Edits to a Minibinder Against a DUF484 Family Protein

The target was a DUF484 family protein from Rhodospirillales, or possibly one domain of it. The site was a largely helical surface of mixed hydrophobic, polar and charged side chains, faced by the two helices of a 69-residue minibinder.

Target sequence: MSSNTTNKKPNKNSVSKKQTGKSISSDDVKKYLQNNPQFLNDNPELLWGIIPPEQNYGDEVIDMQVFILKRIQNELVKYKTREKRLLKAAESNNEVLGRFIKAINMLVGANSIEEVCKIIAVKLPQLFYIELATICIEDKNYAPFQQLDTQITLVEKGSFSSILDNKNQISLRSNIKGNKLVFGSAAQKIRSEALLPLDLGPKKPNALIALGAKKPDEFKPSQETDLLLFFSNVLQKVIQRWID

Starting binder: MSDDDIELLQSGLNFMGRIYEQGDMLKSLSEIISSDEDDEEVDEIVDKYIERQEEVEDILIRLIILMMN

Predicted complex (target, then binder):
């Protein structure tokens, strides 16, 4: 009944029908298969272990049948292997997504700017399995953050020109030493980094969130950025709520 | 509603759309692999993805509430 695809072709040859009793002859099996052409389509796993018969119409005909069967078996193995590899990649992506969702939940539920900064500096490295995370503000004297200098990174006005090529663009770098202005004494431990600009609003200082990892390929210029950008957009909205 | 709020909502909806597309693809793969019945890990992966869809929906609702205040 069930077919593997919408384009299944009917079988031409008939096979044996079933016999009652304690034993089944090869003729009974042939007749059953002849009268039930859909059986092997419904049970394709039976084809995977078949040993070709030694007796045949001609060596060329049987050799072609064995060749075709082995080719189908090999294609089925390739197909299953590829699909399991795709599922493994999806599982990995879902784990990464889960880490970002946990971080966003904590940020949306924060009750103060102090809690936001603590989530970034303390929780995010543990959650993302990275070395360091910090909010970086381009104003050493910016009042909302002055009392938080142990949890954030304050830099001089003008420093972002050496930190970011474009203040409005994500910066992903692999196989490097971390930015010393951003990561300070930990910069030598940092082998890859993600720097995401944060817009704090009009008349506010330039800001970014910095993620630093010991692995040289944790962050790569070629990777998808949509999740990091979404995360940074949520973060900047949460910060804006508390500094206004 | 501000232009920044609209952009955040659009980003969240686009993100949700991609999660639903991945969920549809995983359902299709699950149906193919489950007919073999050799690997129950596939069902767990699909179930976790479906749970993720619900979590993302909850985040979007909380973001909407945040933007309304």
């Amino acid at each position: 009944m069930s077919s593997n695809t919408t384009n299944k072709k009917p079988n031409k040859n008939s096979v044996s029908k079933k016999q009652t009793g304690k034993s089944i002859s090869s003729d009974d099996v042939k007749k059953y298969l002849q009268n039930n052409p859909q059986f092997l389509n419904d049970n394709p796993e039976l084809l995977w272990g078949i040993i070709p018969p030694e007796q045949n119409y001609g060596d060329e005909v049987i050799d072609m049948q064995v060749f075709i069967l082995k080719r189908i078996q090999n294609e089925l193995v390739k197909y299953k292997t590829r699909e399991k590899r795709l599922l493994k990649a999806a599982e990995s992506n879902n784990e990464v997504l889960g880490r970002f969702i946990k971080a966003i939940n904590m940020l949306v539920g924060a009750n103060s700017i102090e809690e936001v900064c603590k989530i970034i500096a303390v929780k995010l490295p543990q959650l993302f399995y990275i070395e360091l995370a910090t909010i970086c503000i381009e104003d050493k004297n910016y009042a909302p953050f002055q009392q938080l200098d142990t949890q954030i990174t304050l830099v001089e006005k003008g420093s972002f020109s050496s930190i970011l090529d474009n203040k409005n663009q994500i910066s992903l770098r692999s196989n490097i030493k971390g930015n010393k202005l951003v990561f300070g004494s930990a910069a030598q431990k940092i082998r890859s980094e993600a720097l995401l600009p944060l817009d704090l609003g009009p008349k506010k200082p330039n800001a970014l969130i910095a993620l630093g990892a010991k692995k040289p390929d944790e962050f790569k210029p070629s990777q998808e950025t949509d999740l990091l950008l979404f995360f940074s957009n949520v973060l900047q909205k949460v910060i804006q709520r508390w500094i206004d | 509603m501000s232009d920044d709020d609209i952009e955040l909502l659009q980003s969240g909806l686009n993100f949700m759309g991609r999660i639903y597309e991945q969920g549809d693809m995983l359902k299709s793969l699950s149906e193919i692999i489950s007919s073999d019945e050799d690997d129950e890990e596939v069902d767990e992966i699909v179930d976790k993805y479906i749970e993720r869809q619900e979590e993302v929906e909850d985040i979007l609702i909380r973001l909407i509430i945040l933007m309304m205040n």

All structures and effects reported here came from computational prediction of the interface, not from measurement. Each design edited the binder and was compared with the baseline, the best design up to that point.

Design 1. Lysine in place of Ile19, with asparagine in place of both Asp36 and Asp39, was predicted to be deleterious. No reliable binding pose emerged. Ile19 had packed against target Leu97 and Asp39 had formed a salt bridge with target Lys84, while Asp36 had no steady partner. Either lost pairing could have mattered.

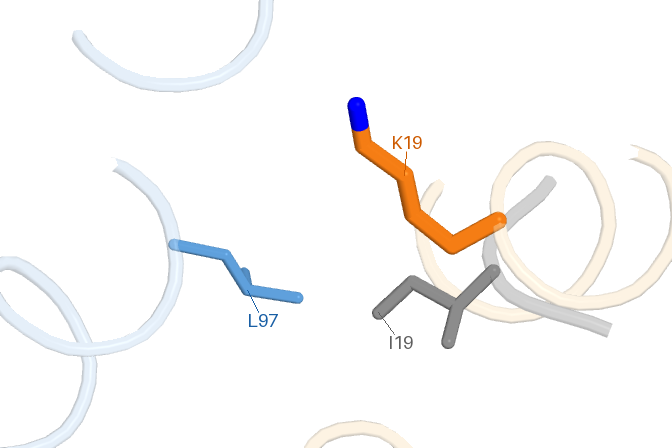
Lysine (orange) in place of Ile19 (gray), with target Leu97 (blue). Only one of the repeated predictions is pictured each time, with dashes for its possible hydrogen bonds; the text follows the consensus of the predictions, so the two can differ.

Design 2. Isoleucine in place of Val56, on the second helix, was predicted to be beneficial and entered the baseline. Both side chains rested on target Ile101, so the extra carbon probably improved an existing hydrophobic fit. Binder Glu41 and Ile45 also settled against target Leu87.

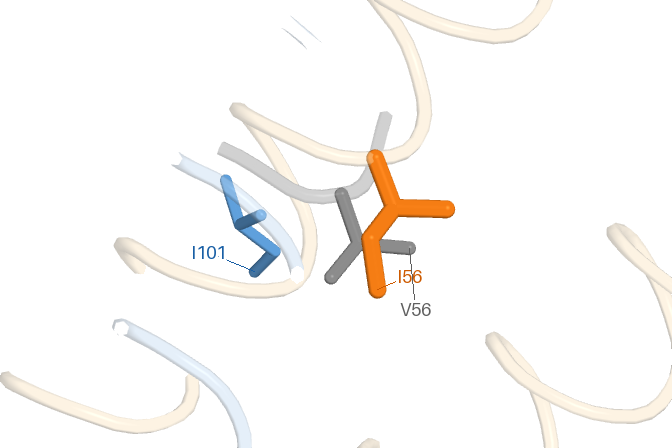
Isoleucine in place of Val56, with target Ile101.

Design 3. Tyrosine in place of Ile59 was predicted to be strongly deleterious. The isoleucine had nestled against target Ile101, Ile104 and Asn105, whereas the variant could not be docked with confidence. The rigid ring may have been too bulky for that space.

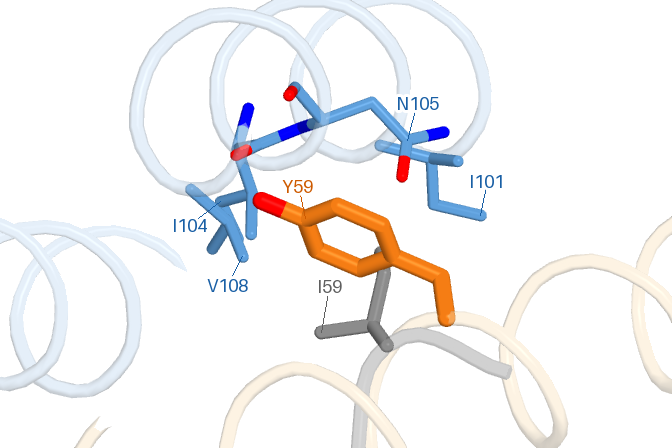
Tyrosine in place of Ile59, overlaid on the earlier pose, with target Ile101, Ile104, Asn105 and Val108.

Design 4. Valine in place of Ile19, serine in place of Ile32 and leucine in place of Ile45 were together predicted to be beneficial, and all were carried forward. Val19 kept the contact with target Leu97, and position 32 still had no steady partner. Position 45 moved from target Leu87 and Ala90 to Ala90 and Glu91, while binder Leu8 gained target Val234. No single edit could be credited.

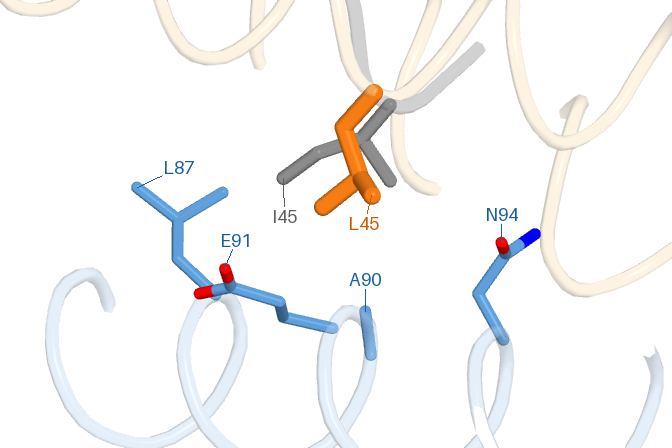
Leucine in place of Ile45, with target Leu87, Ala90, Glu91 and Asn94.

Design 5. With isoleucine in place of Tyr49, the effect was predicted to be deleterious. The tyrosine had lain against target Ala90 and Asn94, hydrogen bonding to their backbone and to Asn93. Isoleucine kept only the packing on Asn94, and binder Arg52 lost its hydrogen bonds to that residue. The shorter, branched side chain probably could not cover the same surface.

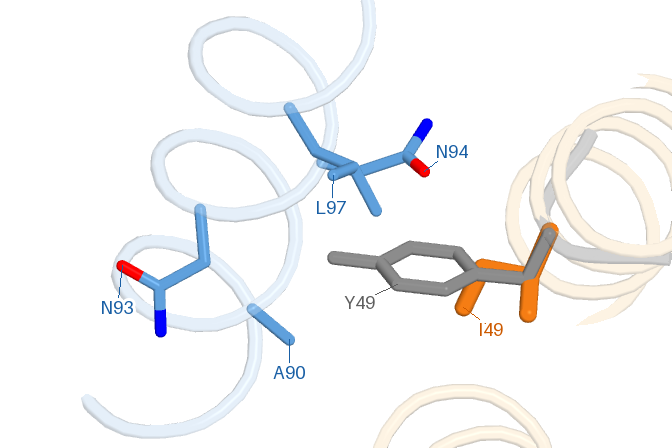
Isoleucine in place of Tyr49, with target Ala90, Asn93, Asn94 and Leu97.

Design 6. Aspartate in place of Leu29, isoleucine in place of Leu45 and arginine in place of Met67 were jointly predicted to be strongly deleterious. Position 29 gave up its packing on target Glu83 and Leu87 and only grazed Leu86, while Arg67 brought positive charge near target Lys237. Both were likelier causes than Ile45, which still packed against the target and had been present in earlier baselines.

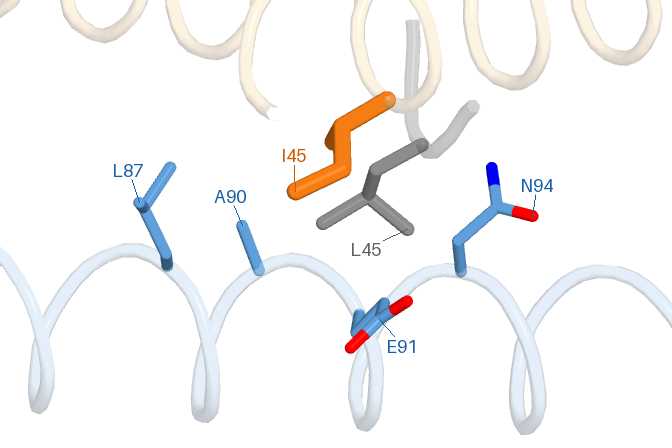
Isoleucine in place of Leu45, with target Leu87, Ala90, Glu91 and Asn94.

Design 7. Glutamine in place of Ile59 was predicted to be strongly deleterious, leaving no dependable pose. A flexible, polar amide was presumably a poor substitute for compact hydrocarbon against target Ile101 and Ile104.

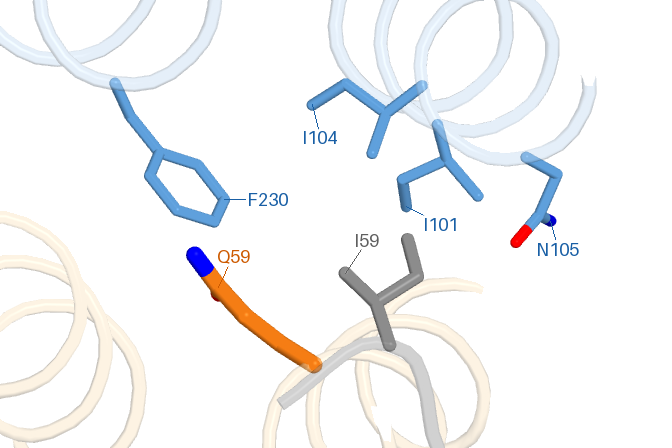
Glutamine in place of Ile59, overlaid on the earlier pose, with target Ile101, Ile104, Asn105 and Phe230.

Design 8. Isoleucine in place of Leu29, on the first helix, was predicted to be strongly deleterious. The leucine had lain on target Glu83 and Leu87, but its isomer yielded no reliable complex. Branching nearer the backbone may have spoiled the fit or the helix, although the contacts did not explain so large an effect.

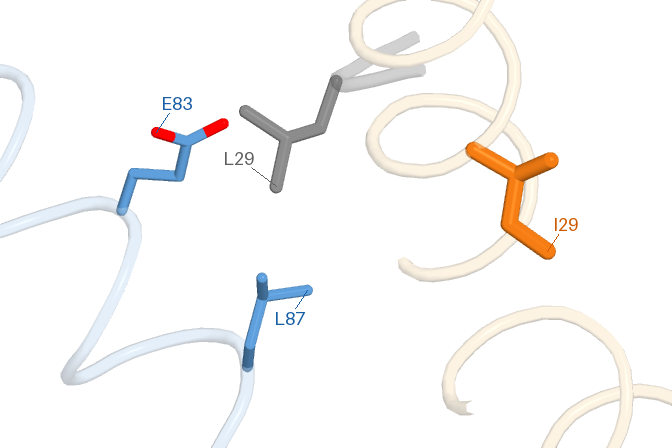
Isoleucine in place of Leu29, overlaid on the earlier pose, with target Glu83 and Leu87.

Design 9. The combination of glutamine in place of Leu8, methionine in place of Phe15 and arginine in place of Ser32 was predicted to be strongly deleterious. Leu8 had packed against target Phe230, Asn233, Val234 and Lys237; glutamine retained only Asn233, and the pose shifted. Met15 kept the phenylalanine's partners and Arg32 found no steady one, so suspicion fell on position 8.

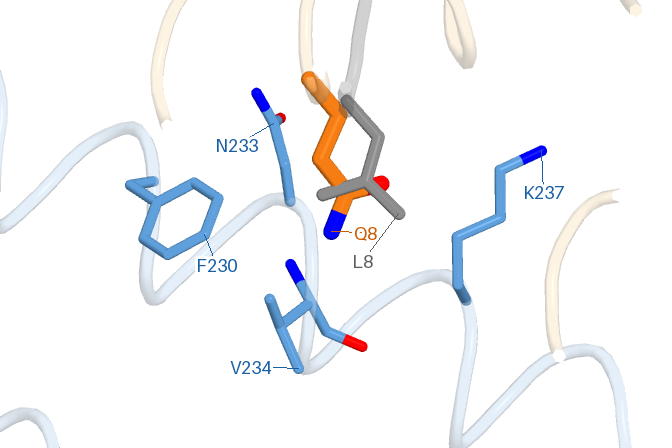
Glutamine in place of Leu8, with target Phe230, Asn233, Val234 and Lys237.

Design 10. Leucine in place of Phe15 was predicted to be strongly beneficial and joined the baseline. It kept the packing on target Leu227 and Phe230 but no longer reached Leu97, and binder Ser11 lost its hydrogen bond to target Asn233. These losses did not explain the gain; the smaller side chain may simply have seated more easily.

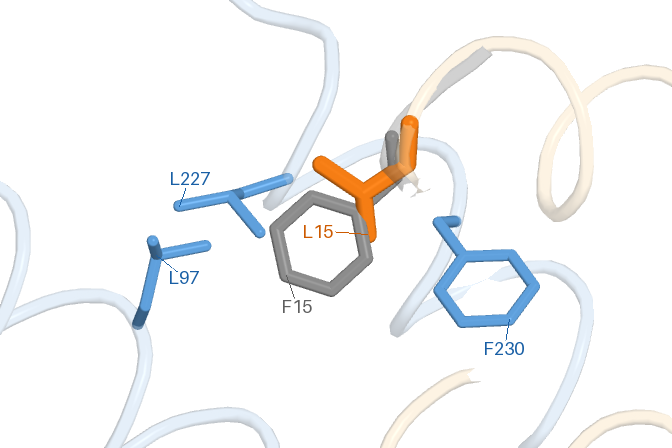
Leucine in place of Phe15, with target Leu97, Leu227 and Phe230.

Design 11. Asparagine in place of Asp38 was predicted to be neutral and was not adopted. Removing the charge ended both a salt bridge with target Lys80 and a like-charge approach to target Glu83, changes that may have cancelled.

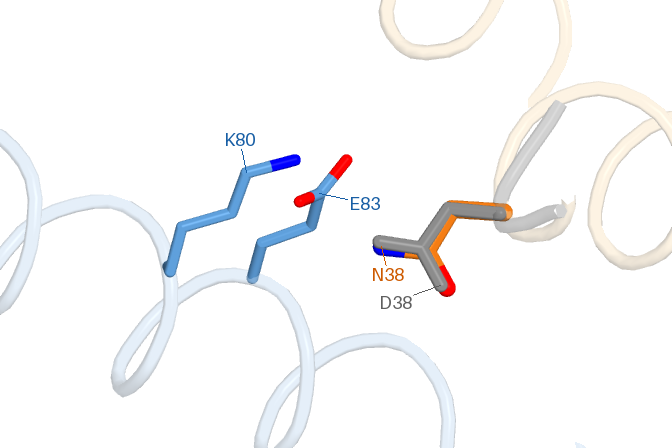
Asparagine in place of Asp38, with target Lys80 and Glu83.

Design 12. Asparagine in place of Asp4, aspartate in place of Glu41 and lysine in place of Glu55 were together predicted to be strongly deleterious. Locally the edits looked harmless: Asn4 traded repulsion from target Asp199 for a hydrogen bond, Asp41 withdrew from target Glu91, and Lys55 still lay on target Ile101. Elsewhere, binder Ile59 lost Ile101 and binder Asp38 lost its salt bridge, but the cause remained unresolved.

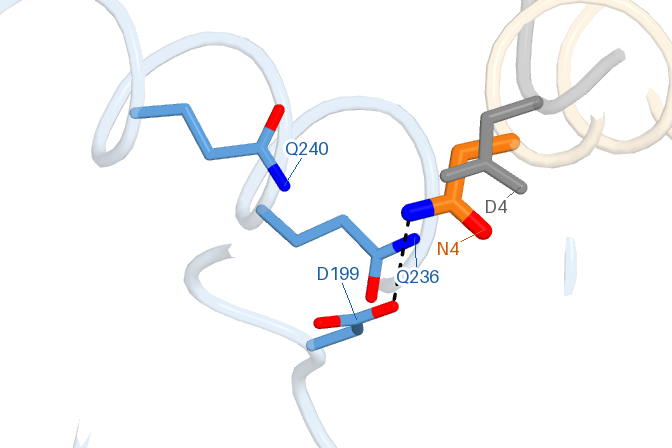
Asparagine in place of Asp4, with target Asp199, Gln236 and Gln240.

Design 13. For aspartate in place of Ile59, the effect was predicted to be strongly deleterious, and no trustworthy pose was found. A short carboxylate would be costly to bury against target Ile101 and Ile104 and could not reproduce the isoleucine's packing.

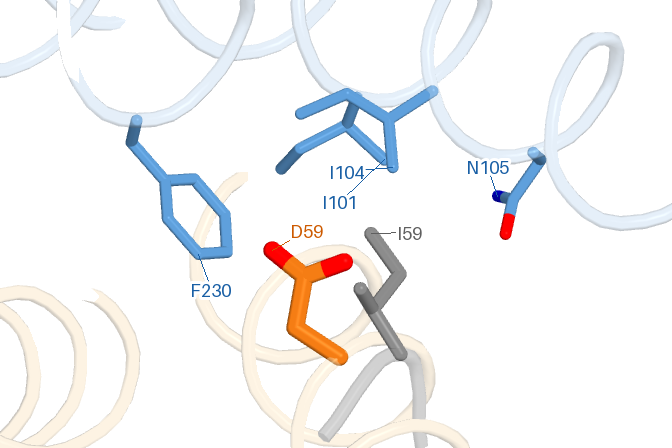
Aspartate in place of Ile59, overlaid on the earlier pose, with target Ile101, Ile104, Asn105 and Phe230.

Design 14. Threonine in place of Ser11 was predicted to be strongly deleterious. Serine had only brushed target Phe230 and Asn233, yet the variant had no reliable pose. Such light contact offered little explanation, though the added methyl group may have crowded a close approach between helices.

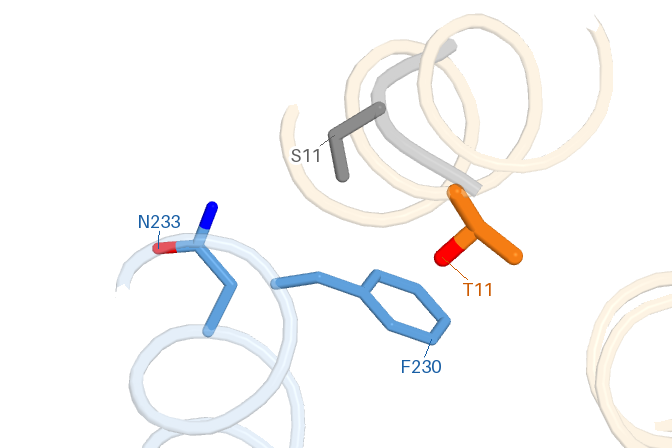
Threonine in place of Ser11, overlaid on the earlier pose, with target Phe230 and Asn233.

Design 15. Valine in place of Leu45 was predicted to be neutral, so leucine stayed. Valine exchanged target Ala90 for Leu87 and kept Glu91, suggesting room for different aliphatic shapes. Binder Gln22 and Tyr49 lost their hydrogen bonds to target Asn93 without evident cost.

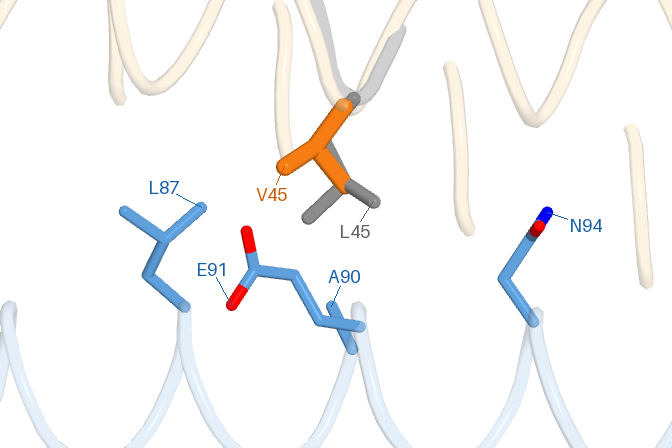
Valine in place of Leu45, with target Leu87, Ala90, Glu91 and Asn94.

Design 16. Lysine in place of Leu8 was predicted to be strongly deleterious. The leucine's packing on target Phe230, Asn233, Val234 and Lys237 gave way to a backbone hydrogen bond with Asn233 and a like charge beside Lys237. As with glutamine, a polar side chain appeared unable to replace the hydrophobic contact.

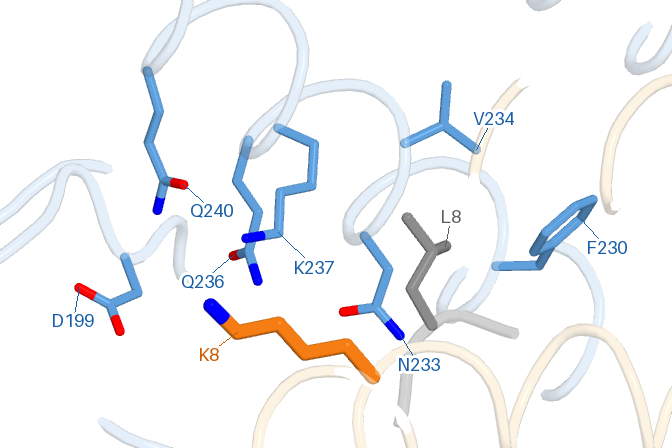
Lysine in place of Leu8, with target residues including Phe230, Asn233, Val234 and Lys237.

Design 17. Glutamate in place of Gln10, lysine in place of Arg18 and phenylalanine in place of Tyr49 were collectively predicted to be neutral, and none was retained. Position 10 had no steady contact, and Lys18 kept the salt bridge to target Asp226 but not Glu224. Phe49 lost the tyrosine's hydrogen bonds yet still covered target Ala90 and Asn94, suggesting that the ring mattered more than the hydroxyl.

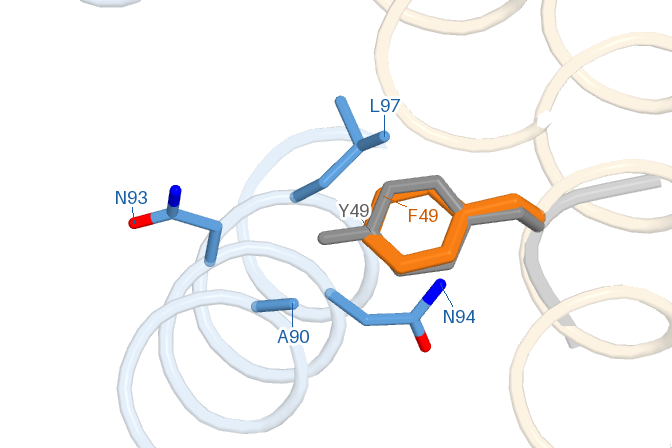
Phenylalanine in place of Tyr49, with target Ala90, Asn93, Asn94 and Leu97.

Design 18. Methionine in place of Ile59 was predicted to be strongly deleterious, giving no credible pose. Because methionine is also hydrophobic, the surface formed by target Ile101, Ile104 and Asn105 seemed to need isoleucine's compact, branched shape as well.

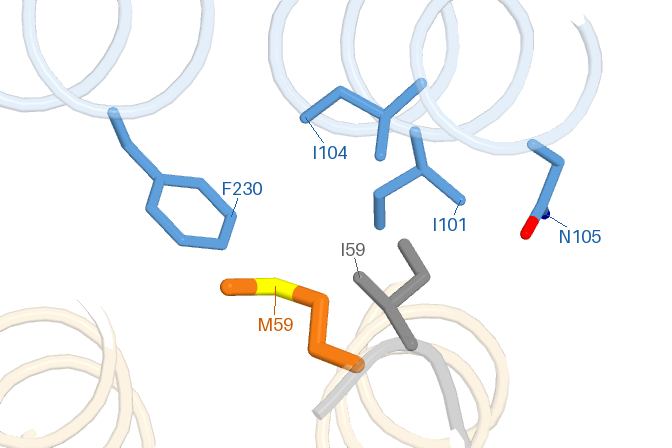
Methionine in place of Ile59, overlaid on the earlier pose, with target Ile101, Ile104, Asn105 and Phe230.

Design 10 was the best overall, carrying Leu15, Val19, Ser32, Leu45 and Ile56. Its interface was modelled with confidence and predicted to be far better than that of the starting binder.

Final binder: MSDDDIELLQSGLNLMGRVYEQGDMLKSLSESISSDEDDEEVDELVDKYIERQEEIEDILIRLIILMMN

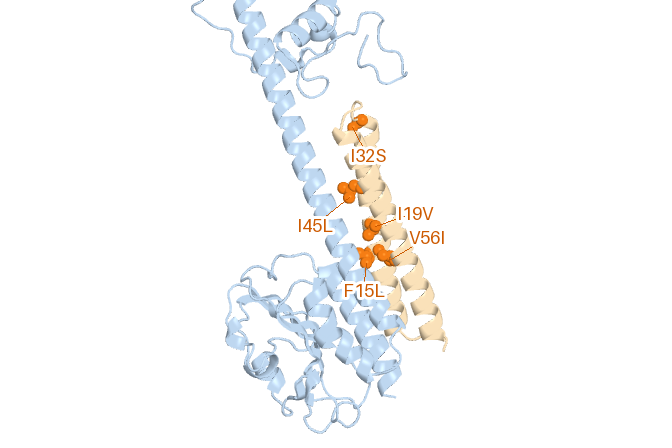
The final complex, with the target in pale blue, the binder in pale orange and side chains that differ from the start as orange spheres.

The predictions favored closely fitted aliphatic side chains on both binder helices. On the first, these were Leu8 against target Phe230 and Val234, Leu15 against target Leu227 and Phe230, and Leu29 against target Leu87. On the second, they were Ile56 and Ile59 against target Ile101. An aromatic ring was preferred at binder position 49 and the small serine at 11, while position 45 accepted leucine or valine and the charge at 38 was dispensable. Binder Arg52, Arg62 and Leu63 also contacted the target but were never varied.

The predictions disfavored polar or charged side chains at binder position 8, and possibly at 19 and 29, where they were tried only alongside other edits. They also disfavored every replacement tried for Ile59, and even the conservative isoleucine at 29 and threonine at 11. Overall, they favored preserving side-chain shape at these positions over adding hydrogen bonds or salt bridges.